User: The target is the Immunoglobulin super DCC subclass member from Perkinsus olseni.

Target sequence: MYFFVNALVIALVAANNACNDVDKNTINGQLFPGYLWHCSKDALLAPKKLIPKCLEEGCGLTDKCAQCFGDFGQCGLSCVEQCLVKPSDPACKACMDKNNCNAPLLTCTGLSQIMPAPTKVSMQCK

Starting minibinder: MEAEEKAYLRMKAFIWEVVDRFPSLEDQKKALRTGMQALEKYQREGYSYEEFKELLEREAKKLQ

Modelled complex:
């Protein structure tokens, strides 16, 4: 049964509700959107690898939670031009919506809503 | 740190320096696209930082 073997492999990749209460409090902080923007600029073409490290080091997120944002950045690679210069630009939201990046982030993290788009980069997470 | 890793970190930082030279959002987006294209070319062809810097300076000048 070929589909059951593949389903096992897919399950190893997917995360669900990976952010604990401490993670979620950090993510809901005022500086987190601007710090995520900093991490994204720093990661540039390697978001899946570099964003989790940046969030772990600066925010103290657990690894599985931080990887949700690496996957989010990877989904948003086709939107880098629209998003990394000014994430609050409506073109950024339009591109991320077109690529369906937001729903997988909510599922992975267990957040009830997406973080607001930052208007200022932050060098600190808290 | 390997020489290639140091070059990549410098290339990344230089892209943002170039982007910041442009006053408008639309020009900054074009500069970022140009920088990413130059970086992708480095990954395919194995450029040094100096070659990358000269390439990006030439391409960014066309946007001015």
């Amino acid at each position: 049964m070929y589909f059951f073997v593949n389903a096992l492999v897919i399950a190893l990749v997917a995360a669900n509700n990976a952010c604990n209460d401490v993670d979620k409090n950090t993510i809901n902080g005022q500086l987190f959107p601007g710090y995520l923007w900093h991490c994204s600029k720093d990661a540039l073409l390697a978001p899946k690898k570099l964003i989790p490290k940046c969030l772990e080091e600066g925010c103290g997120l657990t690894d599985k939670c931080a990887q949700c944002f690496g996957d989010f950045g990877q989904c948003g690679l086709s939107c880098v031009e629209q998003c990394l210069v000014k994430p609050s630009d409506p073109a950024c939201k339009a591109c991320m919506d077109k690529n369906n990046c937001n729903a997988p982030l909510l599922t992975c993290t267990g957040l009830s809503q997406i973080m607001p788009a930052p208007t200022k980069v932050s060098m600190q997470c808290k | 740190m390997e020489a290639e890793e140091k070059a990549y970190l410098r290339m990344k930082a230089f892209i943002w320096e170039v982007v910041d030279r442009f006053p408008s959002l639309e020009d900054q987006k074009k500069a970022l696209r140009t920088g990413m294209q130059a970086l992708e070319k480095y990954q395919r062809e194995g450029y040094s930082y100096e070659e990358f810097k000269e390439l990006l300076e030439r391409e960014a000048k066309k946007l001015q």

Advisor: Every structure and outcome here is a computed prediction, not a laboratory measurement.

User: Does the binder lose affinity with L39→F?

Advisor: No, it gains a great deal of predicted affinity. Position 39 is in the binder's second helix, where both leucine and phenylalanine rest against the target's L45. The larger ring may cover that hydrophobic loop residue more fully.

The binder's first helix also adjusts: E5 meets target L50, while Y8 and K12 close around target L45. Binder K12 gives up a hydrogen bond to the backbone of target D42, and binder L32 leaves target V85. This becomes the best design so far, and F39 carries forward.

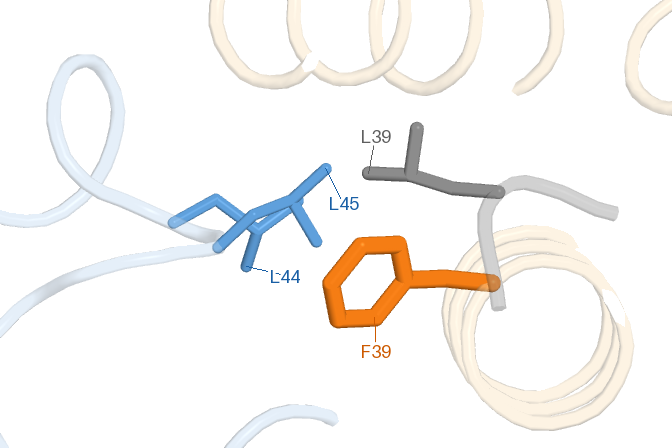
L39→F beside target L44 and L45, with the old side chain gray, the new one orange and target residues blue. The close-ups each come from a single predicted structure, whose polar contacts are dashed; only those that persist from model to model count as bonds in the text.

User: Suppose someone swaps in K29→R. Is that an upgrade?

Advisor: No, it is a large predicted downgrade from the best design so far. K29, in the binder's second helix, forms a salt bridge with target D89. Arginine keeps it, lies against target E81, Q82 and V85, and hydrogen bonds to the backbones of the first two.

Meanwhile, binder Y8 shifts to new contacts, it and binder K12 stop packing against target L45, and binder E5 leaves target L50. Accommodating arginine may cost the first helix more than the local contacts repay.

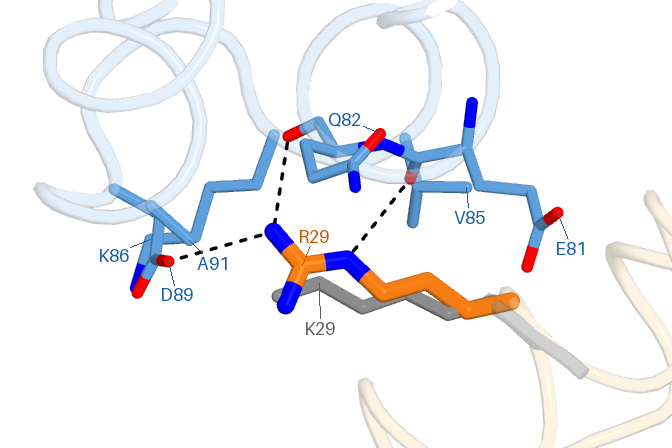
K29→R with target E81, Q82, V85, K86, D89 and A91.

User: Give a verdict on Y42→S: tighter, looser or the same?

Advisor: Much looser, by prediction. Neither residue at this second-helix position keeps in contact with the target, so direct contacts do not explain it. Elsewhere, binder E5 loses target L50 and K53, and binder K12 trades target L45 for a hydrogen bond to the backbone of target D42. The tyrosine may help hold the binder's helices in position.

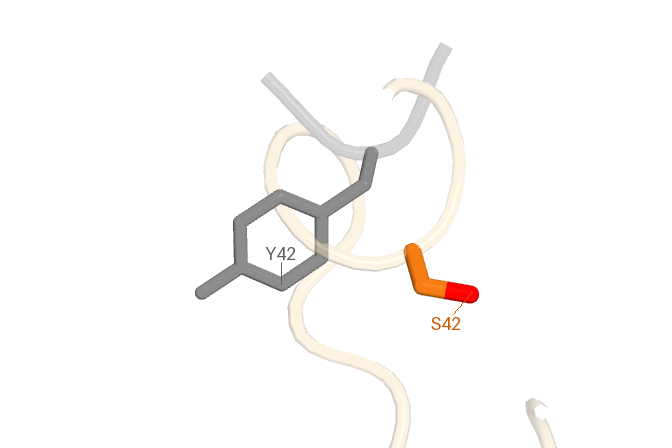
Y42→S, with no target residue near enough to draw.

User: Should I prioritize E5→H when choosing binders to make?

Advisor: No, deprioritize it; predicted binding falls sharply. E5, in the binder's first helix, forms salt bridges with target K49 and K53 and touches target L50. With histidine, the prediction settles on no reliable placement. A mostly neutral ring is probably a poor substitute for a negative charge beside two lysines.

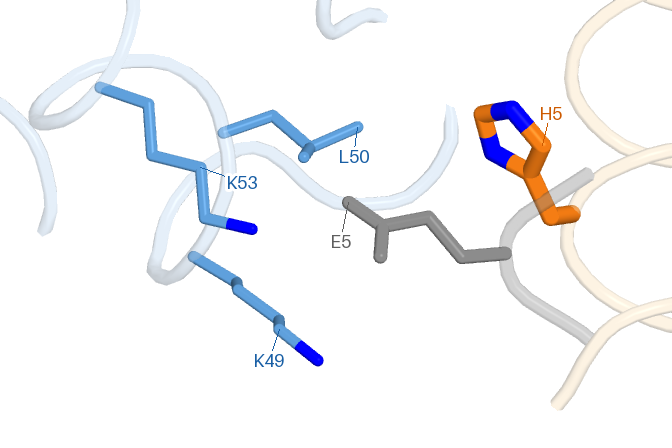
E5→H overlaid on the earlier design's pose, with target K49, L50 and K53.

User: After K29→H, does binding go down?

Advisor: Yes, it is predicted to drop a long way. Histidine touches target E81 and V85 and hydrogen bonds to the E81 backbone, but the salt bridge to target D89 disappears. It probably lacks the reach and steady positive charge that let lysine pair with that aspartate.

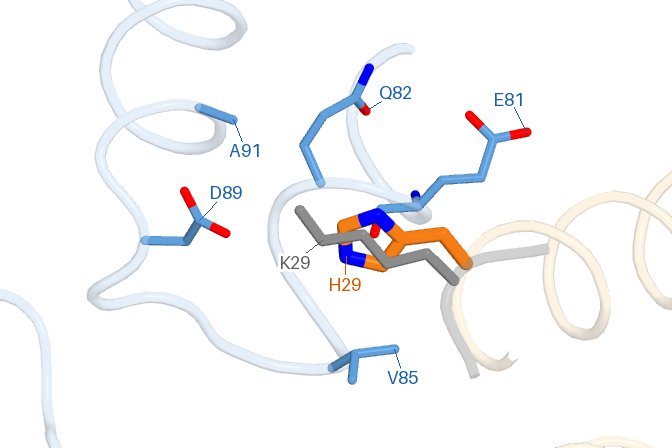
K29→H with target E81, Q82, V85, D89 and A91.

User: Any binding benefit from W16→E?

Advisor: None; it is a serious predicted liability. W16, in the binder's first helix, nestles against target K41, L44 and L84 and hydrogen bonds to the K41 backbone. The glutamate design has no dependable bound arrangement. Although a target lysine is nearby, a negative charge apparently cannot replace the broad indole ring and its hydrogen bond donor.

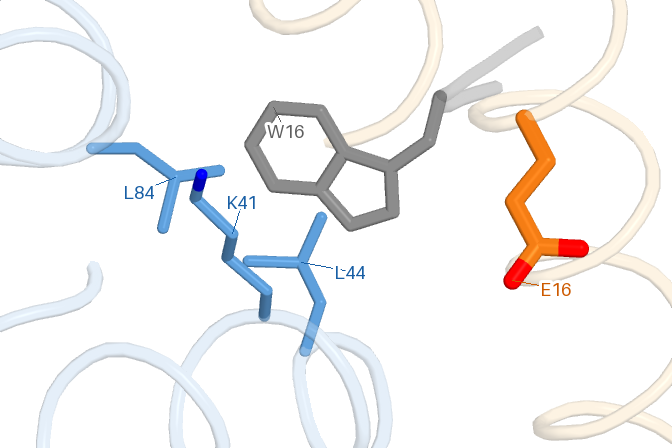
W16→E with target K41, L44 and L84.

User: Does the R33→Q design lose affinity?

Advisor: Yes, much of the predicted affinity is lost. R33, in the binder's second helix, lies along target E81 and forms a salt bridge with it. Glutamine still touches that glutamate but has no charge to pair with it, which is the likely cost. Binder W16 also loses contact with target L44.

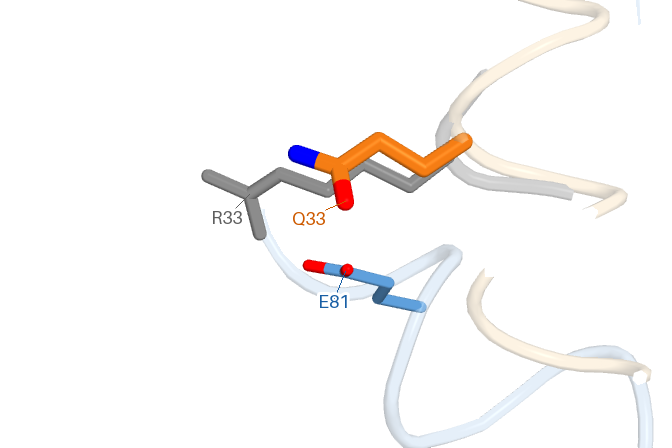
R33→Q with target E81.

User: Would swapping in K29→A be an upgrade?

Advisor: No, a steep downgrade is expected. Alanine cannot make lysine's salt bridge to target D89, and its placement against the target is uncertain. Since arginine keeps that bridge and also fares badly, this position seems to need lysine's particular shape as well as its charge.

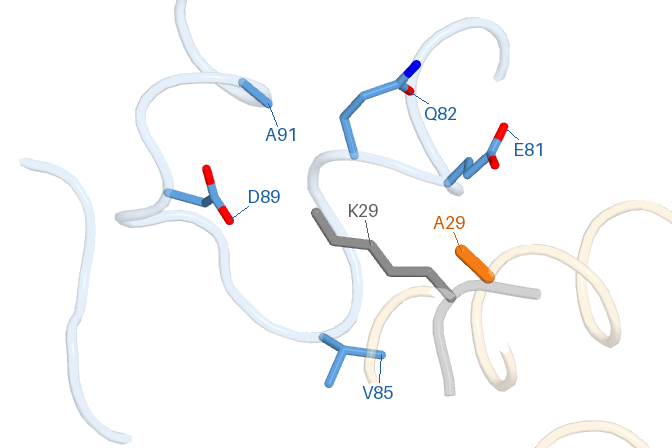
K29→A with target E81, Q82, V85, D89 and A91.

User: What is the verdict on W16→Q: tighter, looser or the same?

Advisor: Far looser, as modelled. No trustworthy arrangement emerges to replace tryptophan's contacts with target K41, L44 and L84. Glutamine is neutral and can donate a hydrogen bond, so glutamate's charge is unlikely to be the whole problem at this position. Both replacements lack the large aromatic surface.

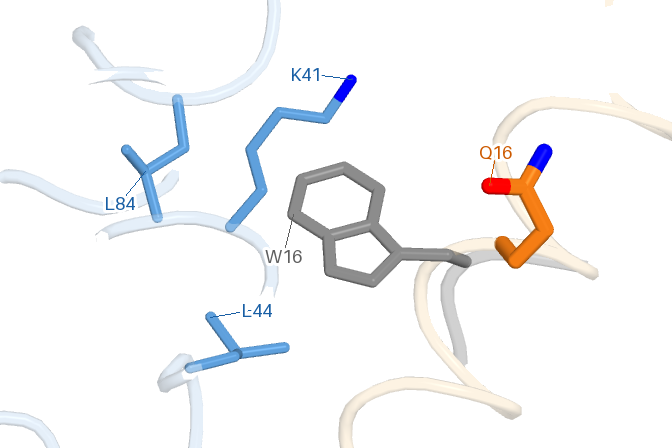
W16→Q overlaid on the earlier design's pose, with target K41, L44 and L84.

User: Does R33→H deserve priority?

Advisor: No, computed binding falls heavily. Histidine touches target E81 and hydrogen bonds to it, but arginine's salt bridge is gone. Binder E5 also parts from target L50, and binder Y8 from target L45. Together with the glutamine result, this suggests that a polar contact is not enough here and that a long, positive side chain matters.

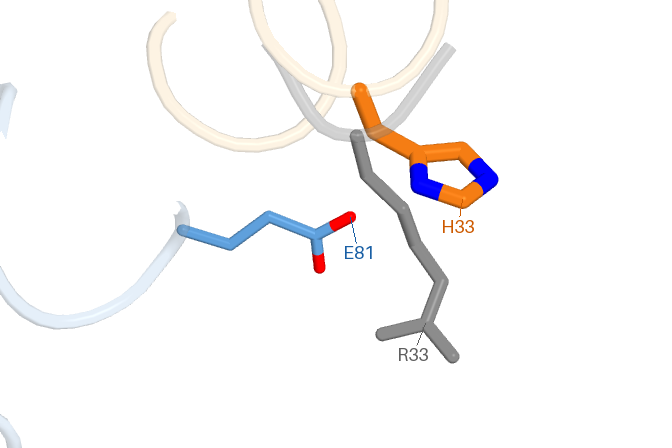
R33→H with target E81.

User: Does binding go down after I15→M?

Advisor: Yes, the predicted decline is large. I15, in the binder's first helix, touches both L44 and L45 of the target, whereas methionine keeps only L44. Binder Y8 loses target L45 too, and binder E5 loses target L50 and K53.

New contacts from binder K12, L25 and L32 to target D42, D89 and V85, respectively, do not compensate. Branched isoleucine may fit the leucine pair more snugly than a longer, flexible chain.

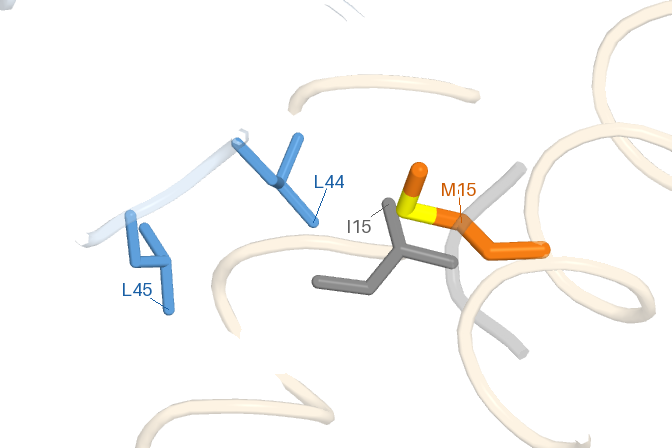
I15→M with target L44 and L45.

User: Is there any benefit from Y8→F?

Advisor: No benefit and no harm are predicted. At this position in the binder's first helix, either ring sits against target L45 and A46, suggesting that the hydroxyl contributes little. The best design so far keeps Y8.

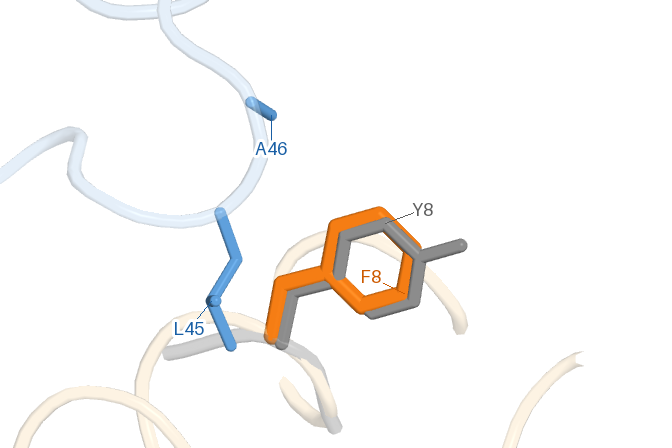
Y8→F with target L45 and A46.

User: Does the K12→A design lose affinity?

Advisor: No, it gains predicted affinity. K12, in the binder's first helix, touches target D42, L44 and L45 and forms a salt bridge with D42. Alanine keeps only the L45 contact, but binder L9 now reaches target D42 and L50, and binder K29 reaches target V85.

A small, helix-friendly residue may let the surfaces settle together well enough to outweigh the lost bridge. This is now the best design so far, and A12 carries forward with F39.

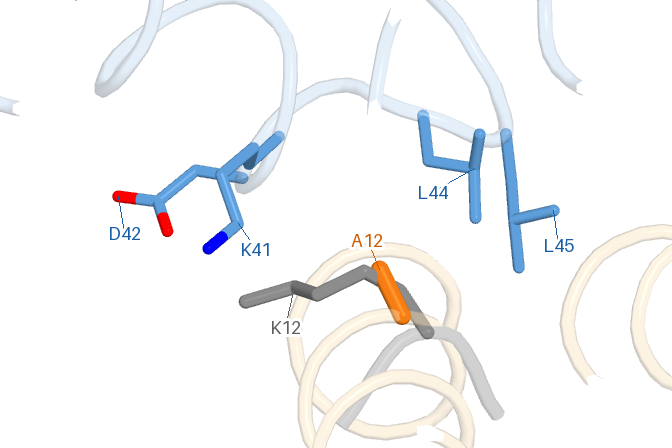
K12→A with target K41, D42, L44 and L45.

User: Suppose W16→R goes into that design. Is it an upgrade?

Advisor: No, it is a major predicted downgrade. Tryptophan still touches target K41, L44 and L84 and bonds to the K41 backbone, while arginine finds no convincing position. Being large and able to donate hydrogen bonds appears insufficient. As with glutamate and glutamine, the missing feature is probably a hydrophobic face for the target's leucines.

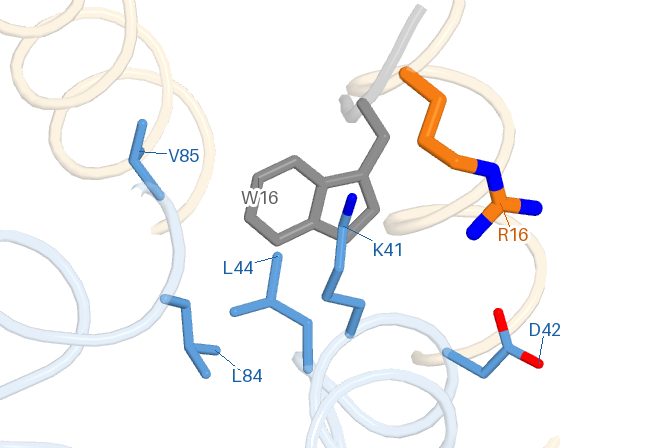
W16→R overlaid on the earlier design's pose, with target K41, D42, L44, L84 and V85.

User: Is binding tighter, looser or the same with L32→G?

Advisor: Looser, according to the prediction. L32, in the binder's second helix, fits against target L44, V80 and V85, whereas glycine only grazes target L84. Binder W16 also loses target L44, and binder K29 loses target E81. Glycine probably leaves a hollow in the hydrophobic patch and may make the helix less stable.

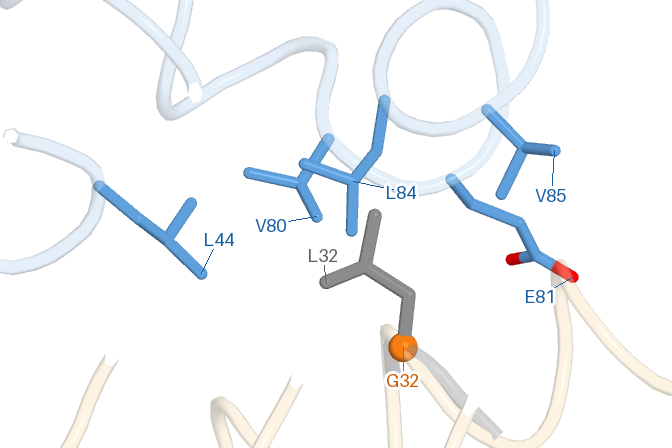
L32→G with target L44, V80, E81, L84 and V85.

User: Should I prioritize E2→K?

Advisor: There is no particular reason to; predicted binding is about unchanged. E2 lies in a loop at the binder's start and has no lasting target contact. Lysine brings a like charge near target K49, but a mobile chain end can probably tolerate that. The best design so far keeps E2.

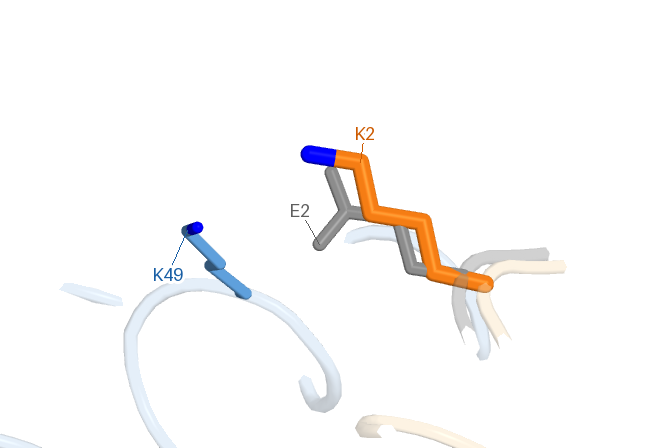
E2→K with target K49.

User: Which design is best overall?

Advisor: The one combining L39→F and K12→A. It is predicted to bind far better than the starting design, and its interface is modelled with confidence.

Its sequence: MEAEEKAYLRMAAFIWEVVDRFPSLEDQKKALRTGMQAFEKYQREGYSYEEFKELLEREAKKLQ

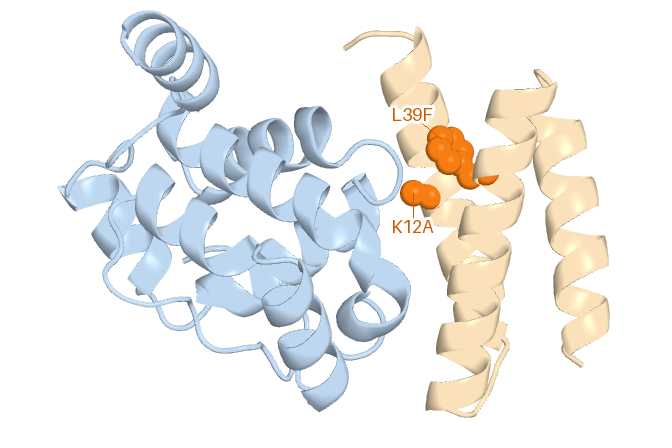
The whole final complex, with the target pale blue, the binder pale orange and the side chains from L39→F and K12→A as orange spheres.

User: What does this target want from a binder?

Advisor: The predictions favor a hydrophobic face on two helices, covering target L44, L45, V80, L84 and V85. On the binder, that means tryptophan at 16, which also bonds to the target's K41 backbone, branched isoleucine at 15, leucine at 32 and phenylalanine at 39. Position 8 accepts either tyrosine or phenylalanine, and small alanine beats lysine at 12. Binder L9, L25, Q28 and M36 add contacts, though no mutation tests them.

Around that face, the predictions favor three charged binder residues: E5 for target K49 and K53, K29 for target D89, and R33 for target E81.

They disfavor removing those charges, exchanging lysine for arginine at 29, or placing polar side chains at 16, methionine at 15 or glycine at 32. Serine at 42 is also disfavored, even though that binder position has no steady contact with the target. An added contact or salt bridge does not ensure better predicted binding, so each is best judged alongside the fit of both helices.